The target was a SnoaL-like domain-containing protein.

Target sequence: MADKAALKELIDEVAMLADKRDVHAQVQLFTENAISDTYAEGNLILGLKGRTAMEAAFTNFLKNIDTVYHFNGQQQFTINGDNATGTSYCMITLIGMENGKKMKTSIGAVYQDDYVYENNHWLIAKRTGDFQWQEKREVGH

Starting binder sequence: SKAREVLEKARDLVRELDADQPDGARSAVDYIDSLADNLLPGSTAEELIKLVVWINRFFGIRPDVTERIKRELEKAL

Folding the sequences together gives this model.
């Protein structure tokens, strides 16, 4: 039976693959028909179903971003057999060039996830992301 | 559809109104194009205007340009 350490490893691996821009591998950590919804300021800003849609959208989102960095924080999981739910926090940093200036966008994110255990590993079946705050500033020296 | 028309108009306005700041405008246009190809079922034009405002802010479009784009899209409703 899966444990909470395996779920932590799953969400950490999702973040590490995103930082490597290995979007194809990243979406394999979701179920084939997984739902990925992201909200900011109460608005749905990205609503996706299935690995193909997720791969295309994540790739396009990163197209003009030079650095993506996820730092995962607090987490809680509830496991019931081959199903689980969880809450996890993530600080997201994005760095890119805007009008000749190196800009940093910081995002405070909270994820509400549904997980399923299949074929000896956990996958994300549904991820609801809430970008609770963001800040943009020029990178200084 | 009305929703698609909003997204296409938003793309054109972002490209036109922020032409001398191409990095942010290009990123915003690319994202809007992706949404137009994968438009969510049931999205209203009003919801998409809010999304366009968020996209512009996220990619660093100037606030005054974003407000003008918002007003132009609202007139098209």
């Amino acid at each position: 039976m899966a444990d909470k350490a395996a779920l932590k490893e799953l969400i950490d691996e999702v973040a590490m693959l995103a930082d490597k821009r290995d979007v194809h591998a990243q979406v394999q950590l979701f179920t084939e028909n997984a739902i990925s919804d992201t909200y900011a300021e109460g608005n749905l800003i990205l609503g996706l179903k299935g690995r193909t849609a997720m791969e295309a959208a994540f790739t396009n989102f990163l197209k003009n971003i030079d650095t993506v960095y996820h730092f995962n924080g607090q987490q809680q999981f509830t496991i019931n057999g081959d199903n689980a739910t969880g809450t996890s926090y993530c600080m997201i940093t994005l760095i890119g060039m805007e009008n000749g200036k190196k800009m940093k966008t910081s995002i405070g994110a909270v994820y509400q996830d549904d997980y399923v255990y299949e074929n000896n590993h956990w996958l994300i079946a549904k991820r609801t992301g809430d970008f609770q705050w963001q800040e943009k500033r020029e990178v200084g020296h | 559809s009305k929703a698609r028309e909003v997204l296409e108009k938003a793309r054109d306005l972002v490209r036109e109104l922020d032409a001398d700041q191409p990095d942010g405008a290009r990123s915003a246009v690319d994202y809007i194009d992706s949404l137009a190809d994968n438009l969510l079922p049931g999205s209203t034009a009003e919801e998409l205007i809010k999304l366009v405002v968020w996209i512009n802010r996220f990619f660093g479009i100037r606030p005054d340009v974003t407000e003008r784009i918002k007003r132009e899209l609202e007139k098209a409703l």

All structures and effects on binding reported here came from computation rather than experiment.

## Design 1: positions 30 and 59

Under the binder mutations Asp30 to Arg and Phe59 to Arg, predicted affinity fell, and the starting design remained the parent. Asp30 had formed a salt bridge with the target's Lys63, which arginine might repel. However, the variant could not be placed reliably, and neither mutation could be blamed alone.

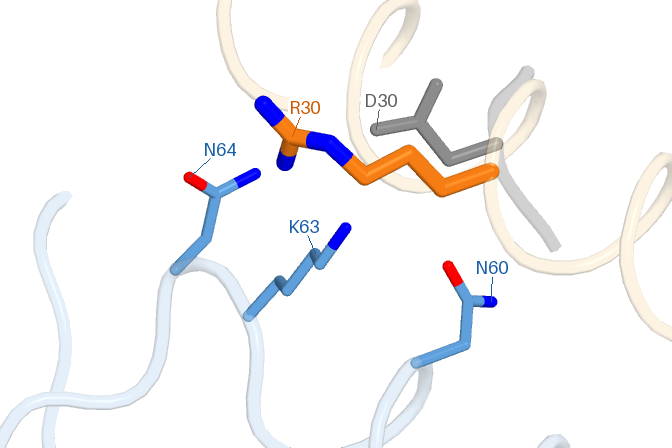
Asp30 to Arg beside target Asn60, Lys63 and Asn64, with the old side chain gray, the new one orange and target residues blue. Throughout, dashed lines are the polar contacts of just the one model drawn; the text counts only contacts that most of the models share.

## Design 2: position 31

Swapping Tyr31 to Trp left predicted binding about the same, and tyrosine was retained. Tryptophan kept the packing against target Leu46 and added Phe61, but lost tyrosine's hydrogen bond to the Ile45 backbone. The binder's Gln21 also left target Asn99, so gains and losses may have cancelled.

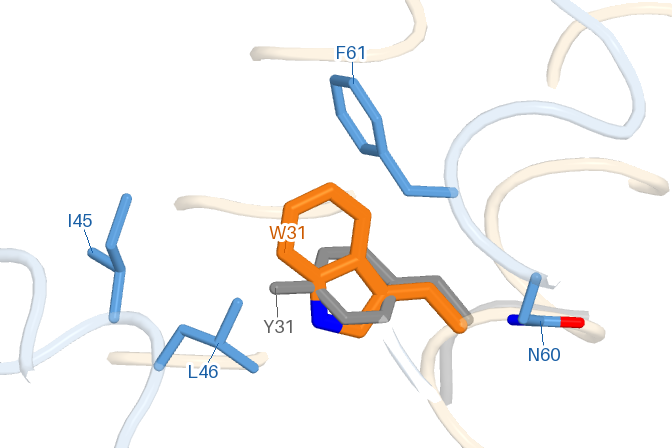
Tyr31 to Trp among target Ile45, Leu46, Asn60 and Phe61.

## Design 3: positions 59 and 60

Together, Phe59 to Ala and Gly60 to Ile rendered the modelled binder less sticky, and both were discarded. The original residues had only grazed target Glu98 and Lys136. With no dependable structure for the variant, the contacts offered no explanation.

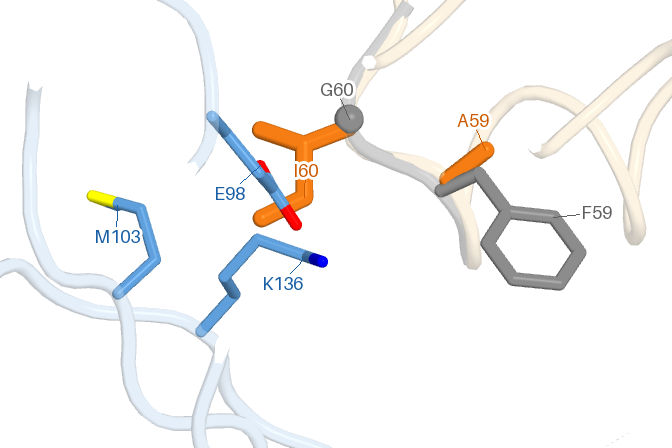
Phe59 to Ala and Gly60 to Ile, overlaid on the parent's pose near target Glu98, Met103 and Lys136.

## Design 4: positions 43 and 51

With Ser43 to Arg and Leu51 to Val, predicted affinity rose, and this design became the parent. Arg43 brushed target Leu44 from a loop where serine had made no lasting contact, while the binder's Leu40 lost its packing on Leu44. Val51, like leucine, lay against the hydrophobic target Ile45. Neither mutation's contribution was isolated.

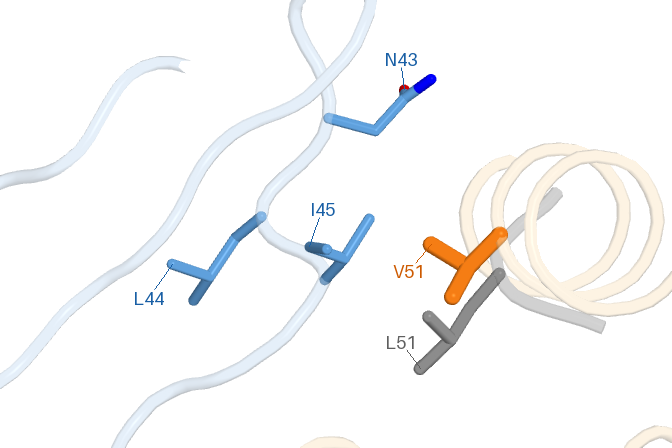
Leu51 to Val beside target Asn43, Leu44 and Ile45.

## Design 5: position 60

Changing Gly60 to Gln gave a much weaker predicted binder, which was rejected. Glycine had scarcely met target Glu98 and Lys136, and the variant had no reliable bound position. Since isoleucine here had also accompanied a decline, this loop may need glycine's small size or its access to unusual backbone angles.

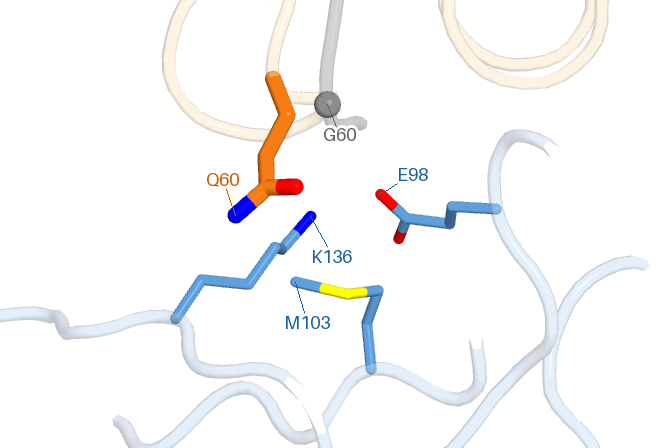
Gly60 to Gln near target Glu98, Met103 and Lys136.

## Design 6: position 35

Leu35 to Glu weakened computed binding and was not kept. Glutamate still rested against target Leu46, but the binder's Tyr31 and Phe59 lost their packing on target Phe61. A charged group was probably a poor match for this hydrophobic patch.

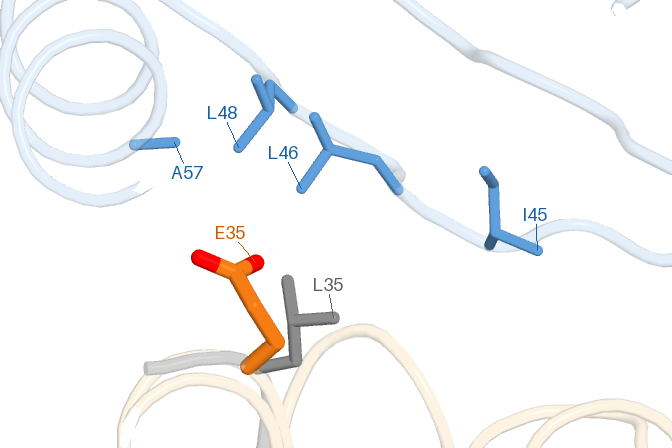
Leu35 to Glu among target Ile45, Leu46, Leu48 and Ala57.

## Design 7: position 24

Under Gly24 to Ser, predicted affinity went up, giving a new parent. Glycine had made no stable contact, whereas serine, early in the second helix, hydrogen-bonded to Asn99 in a target loop. The binder's Asp23 also gained hydrogen bonds to Asn99 and packing on target Glu98. These gains apparently outweighed the lost contacts of binder Ser27 and Phe59 with target Asn64 and Phe61, respectively.

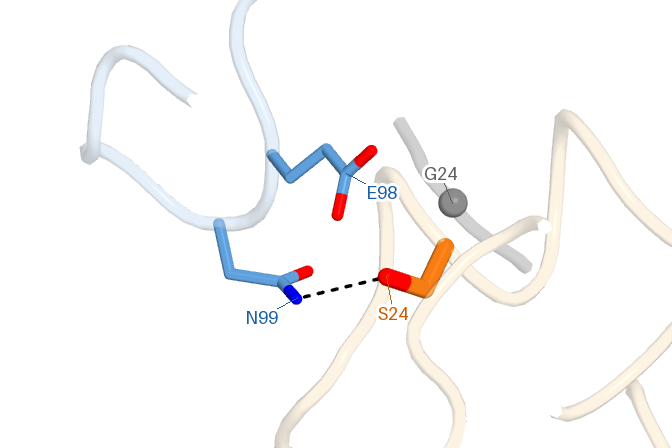
Gly24 to Ser beside target Glu98 and Asn99.

## Design 8: position 23

Swapping Asp23 to Ala left a weaker predicted binder, so aspartate stayed. It had packed against target Glu98 and Asn99 and hydrogen-bonded to the latter, while alanine merely skimmed target Asn64. The binder's Ser27 regained its bond to Asn64, but Asp30 lost its bonds to target Asn60 and Asn64. Aspartate's carboxylate probably helped secure the target loop.

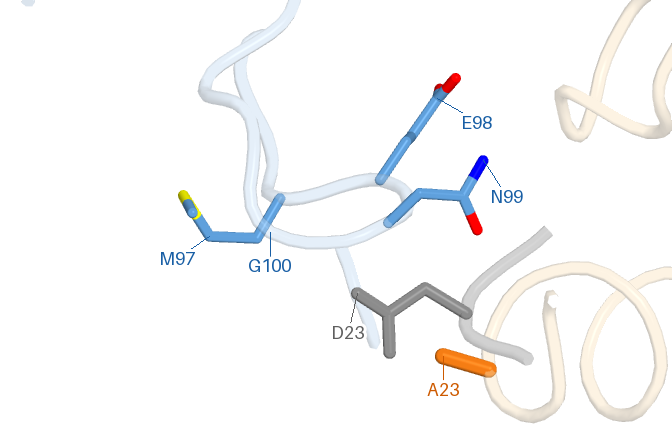
Asp23 to Ala near target Met97, Glu98, Asn99 and Gly100.

## Design 9: positions 57 and 58

Arg57 to Asn with Phe58 to Val rendered the modelled binder far less sticky, and the pair was dropped. Asn57 traded the salt bridge with target Glu41 for a backbone hydrogen bond to Lys136. Val58 still reached target Phe61, but not Leu94, Thr105 or Ile107. Despite added packing by binder Trp54 and Phe59, Asp23 also lost its bonds to target Asn99. Removing the charge, the ring or both could have been responsible.

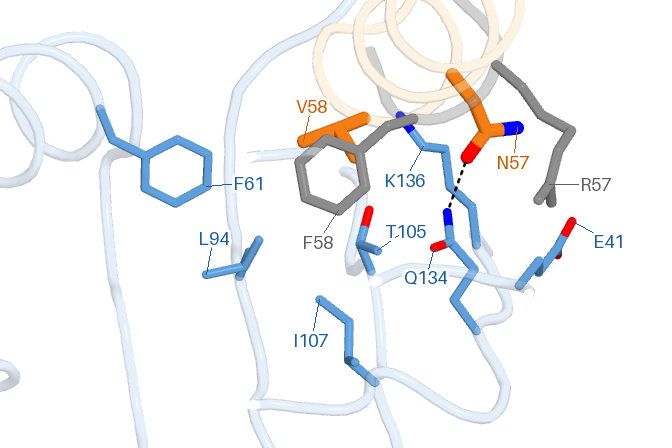
Arg57 to Asn and Phe58 to Val amid target Glu41, Phe61, Leu94, Thr105, Ile107 and Lys136.

## Design 10: positions 47 and 50

With Glu47 to Gln and Lys50 to Asp, computed affinity declined, and the parent stood. Neither residue at position 47 engaged the target steadily, and both at position 50 only grazed target Asn43. The binder's Leu39 lost its packing on target Ile45, but the local contacts did not explain the result.

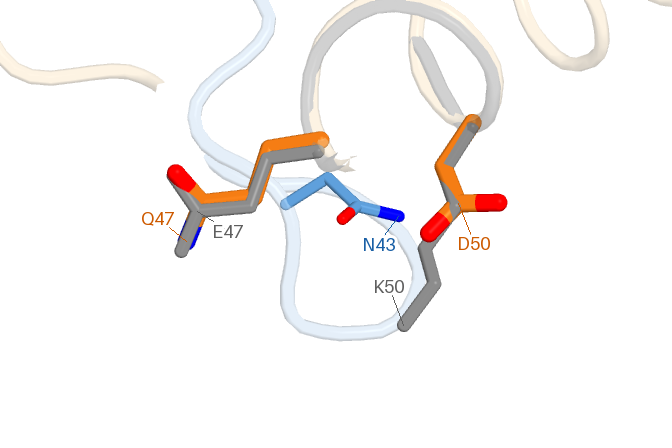
Glu47 to Gln and Lys50 to Asp with target Asn43.

## Design 11: positions 30 and 58

Introducing Asp30 to Glu and Phe58 to Arg produced a far weaker predicted binder, which was set aside. No trustworthy complex emerged. Phe58 had occupied a largely hydrophobic site formed by target Phe61, Leu94, Thr105 and Ile107, where a charge would plausibly be costly, although Glu30 may have contributed.

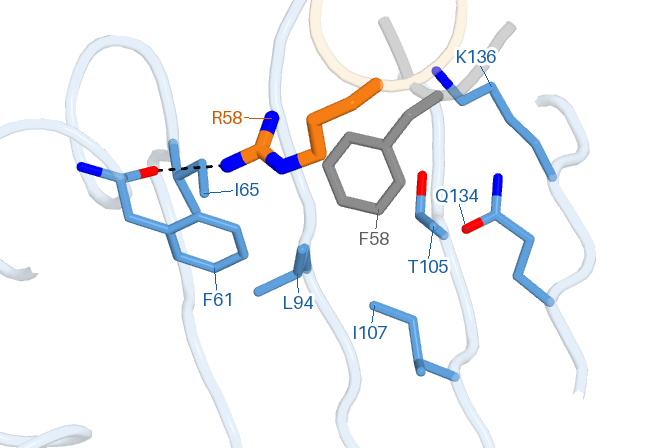
Phe58 to Arg among target Phe61, Ile65, Leu94, Thr105 and Ile107.

## Design 12: position 54

Trp54 to Glu made the modelled binder much less sticky and was rejected. From the third helix, tryptophan had packed against target Ala40, Glu41, Ile45 and Gln134, also hydrogen-bonding to Gln134. The variant's placement was uncertain, but glutamate presumably covered less surface and brought a like charge near Glu41.

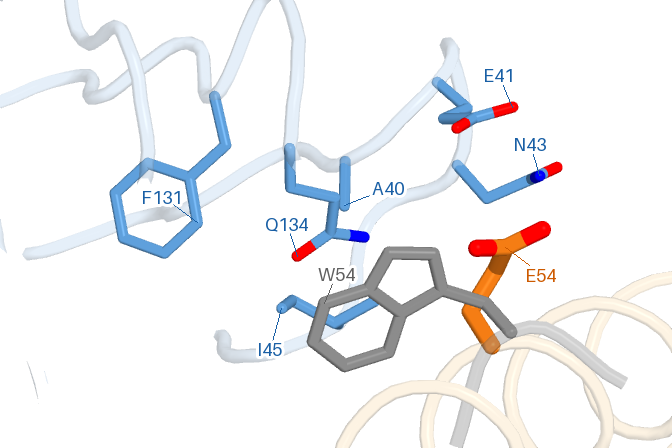
Trp54 to Glu among target Ala40, Glu41, Ile45, Phe131 and Gln134.

## Design 13: positions 23 and 30

Under Asp23 to Asn and Asp30 to Glu, predicted affinity went down, and neither was retained. Asn23 gave up target Glu98 and Asn99 for a glancing contact with Met97, and binder Ser24 lost its bond to Asn99. Glu30 kept the backbone hydrogen bond to target Asn60 but lost Lys63 and Asn64. Although conservative, either mutation may have disturbed the polar contacts enough to matter.

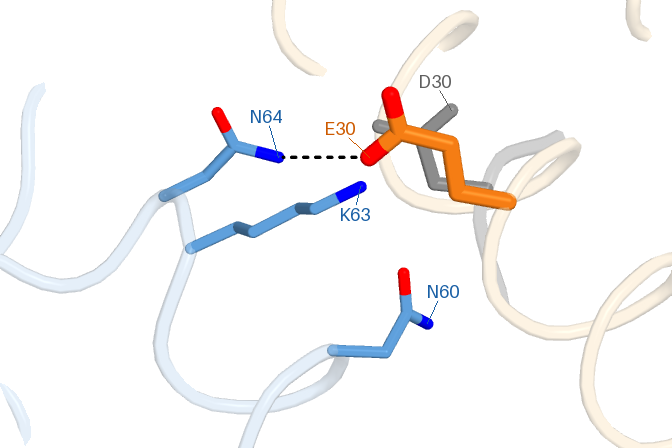
Asp30 to Glu beside target Asn60, Lys63 and Asn64.

## Design 14: position 54

Swapping Trp54 to Val left a far weaker predicted binder, so tryptophan stayed. Valine retained target Glu41 and Ile45 but lost Ala40 and Gln134, and binder Asp30, Tyr31 and Phe58 also shed contacts. Taken with the glutamate variant, this suggested that the site favored the broad, hydrogen-bonding indole ring over a smaller group, whether charged or hydrophobic.

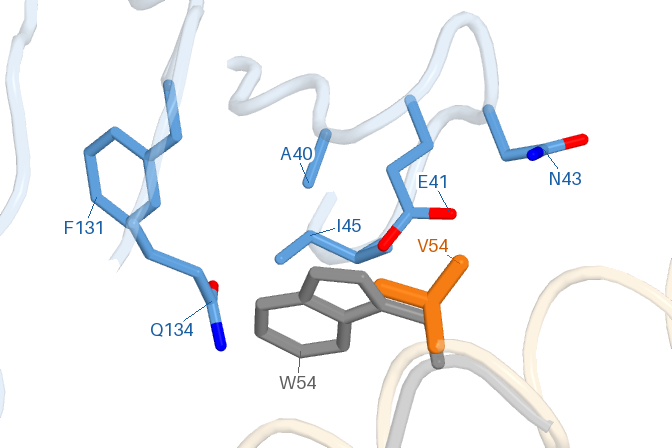
Trp54 to Val among target Ala40, Glu41, Ile45, Phe131 and Gln134.

## Design 15: position 40

Leu40 to Gln rendered the modelled binder far stickier and was carried forward. In the parent, this loop leucine had no persistent contact. Glutamine lightly touched target Asp37, Leu44, Gly47, Leu48 and Lys49, while binder Leu39 left target Ile45. An amide may have suited this partly charged surface, but such faint contacts did not account for so large a gain.

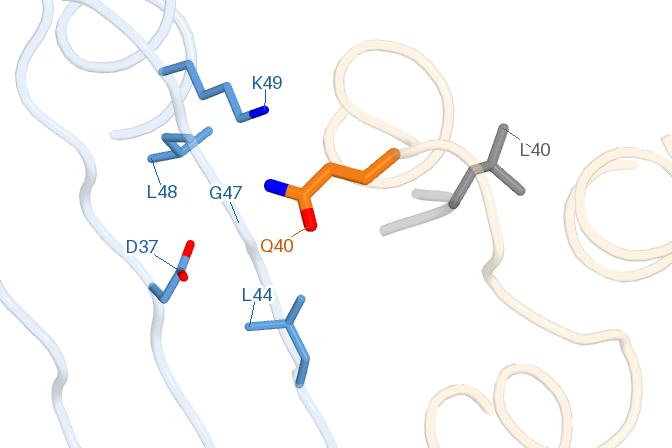
Leu40 to Gln near target Asp37, Leu44, Gly47, Leu48 and Lys49, with the parent overlaid on the variant's pose.

## Design 16: positions 30 and 35

With Asp30 to Trp and Leu35 to Val, predicted affinity held roughly steady, and the parent was kept. Trp30 replaced aspartate's polar bonds with packing against target Lys63 and Asn64. Val35 made only slight contact with target Ile45 and Leu46, but binder Tyr31 gained packing on Leu46, and Phe59 on target Phe61, perhaps compensating.

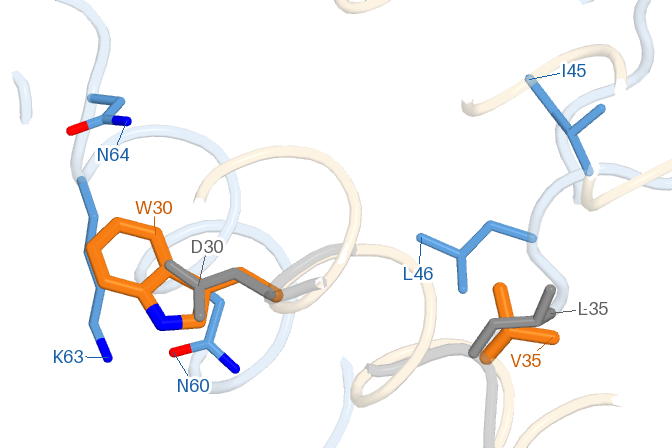
Asp30 to Trp and Leu35 to Val with target Ile45, Leu46, Asn60, Lys63 and Asn64.

## Design 17: position 30

Changing Asp30 to Asn gave a predicted binder about as good as the parent and was not adopted. The backbone hydrogen bond to target Asn60 survived, but the Lys63 salt bridge and Asn64 bond did not. The charge thus appeared dispensable, possibly because binder Ser34 now bonded to Asn60 and Phe59 packed against target Phe61.

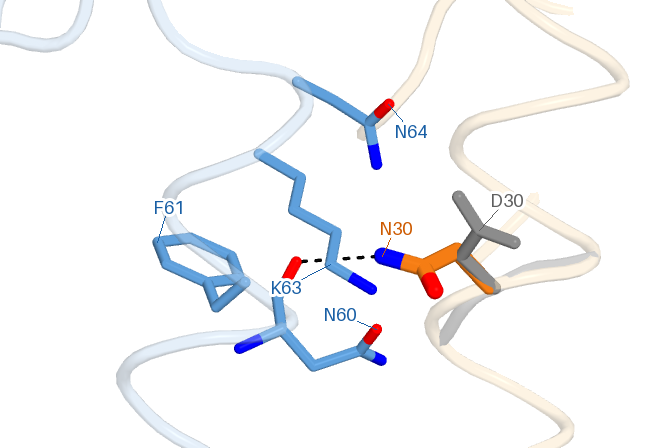
Asp30 to Asn beside target Asn60, Phe61, Lys63 and Asn64.

## Design 18: position 35

Leu35 to Gly left the modelled binder far less sticky and was discarded. Its packing against target Leu46 vanished, although binder Ser34 gained contacts with target Asn60. Besides removing hydrophobic surface, glycine may have destabilized the second helix.

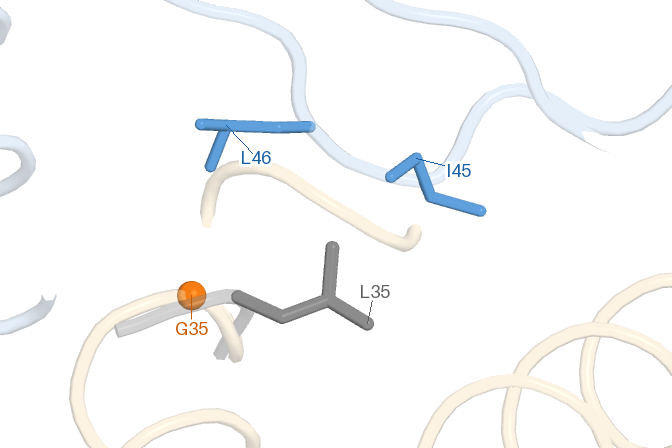
Leu35 to Gly beside target Ile45 and Leu46.

## The final design and the target's preferences

Design 15 was the best overall, with far stronger predicted binding than the starting design. It carried Gly24 to Ser, Leu40 to Gln, Ser43 to Arg and Leu51 to Val.

Final binder sequence: SKAREVLEKARDLVRELDADQPDSARSAVDYIDSLADNLQPGRTAEELIKVVVWINRFFGIRPDVTERIKRELEKAL

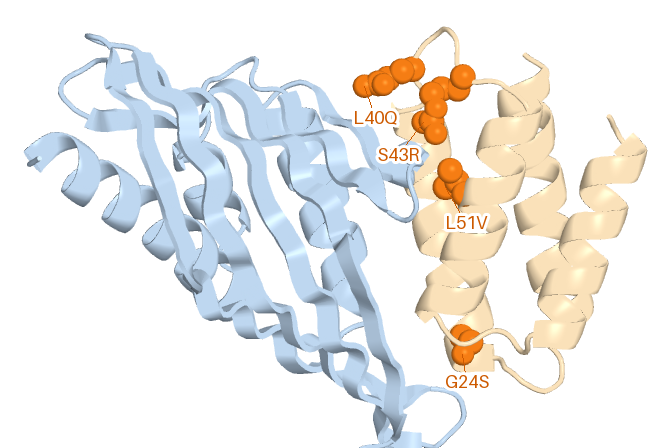
The final complex, with the target pale blue, the binder pale orange and side chains that differ from the start as orange spheres.

The predictions favored large aromatic residues on the binder's third helix: Trp54 against target Ala40, Ile45, Phe131 and Gln134, and Phe58 against target Phe61, Leu94 and Ile107. Beside them, Arg57 paired with target Glu41, although positions 57 and 58 were never mutated singly. On the second helix, the preference was for small hydrogen-bonding residues, Asp23 and Ser24, at the target's Asn99 loop, and for a hydrophobic residue at position 35 against target Leu46. In the binder's loops, Gln40 and Gly60 were favored, while Arg43 and the helical Val51 were supported only as a pair.

Binder position 31 accepted tyrosine or tryptophan, and position 30 tolerated asparagine or, alongside Val35, tryptophan. The predictions argued against small or charged replacements at positions 54 and 58, glutamate or glycine at 35, larger residues at 60, and the loss of aspartate at 23.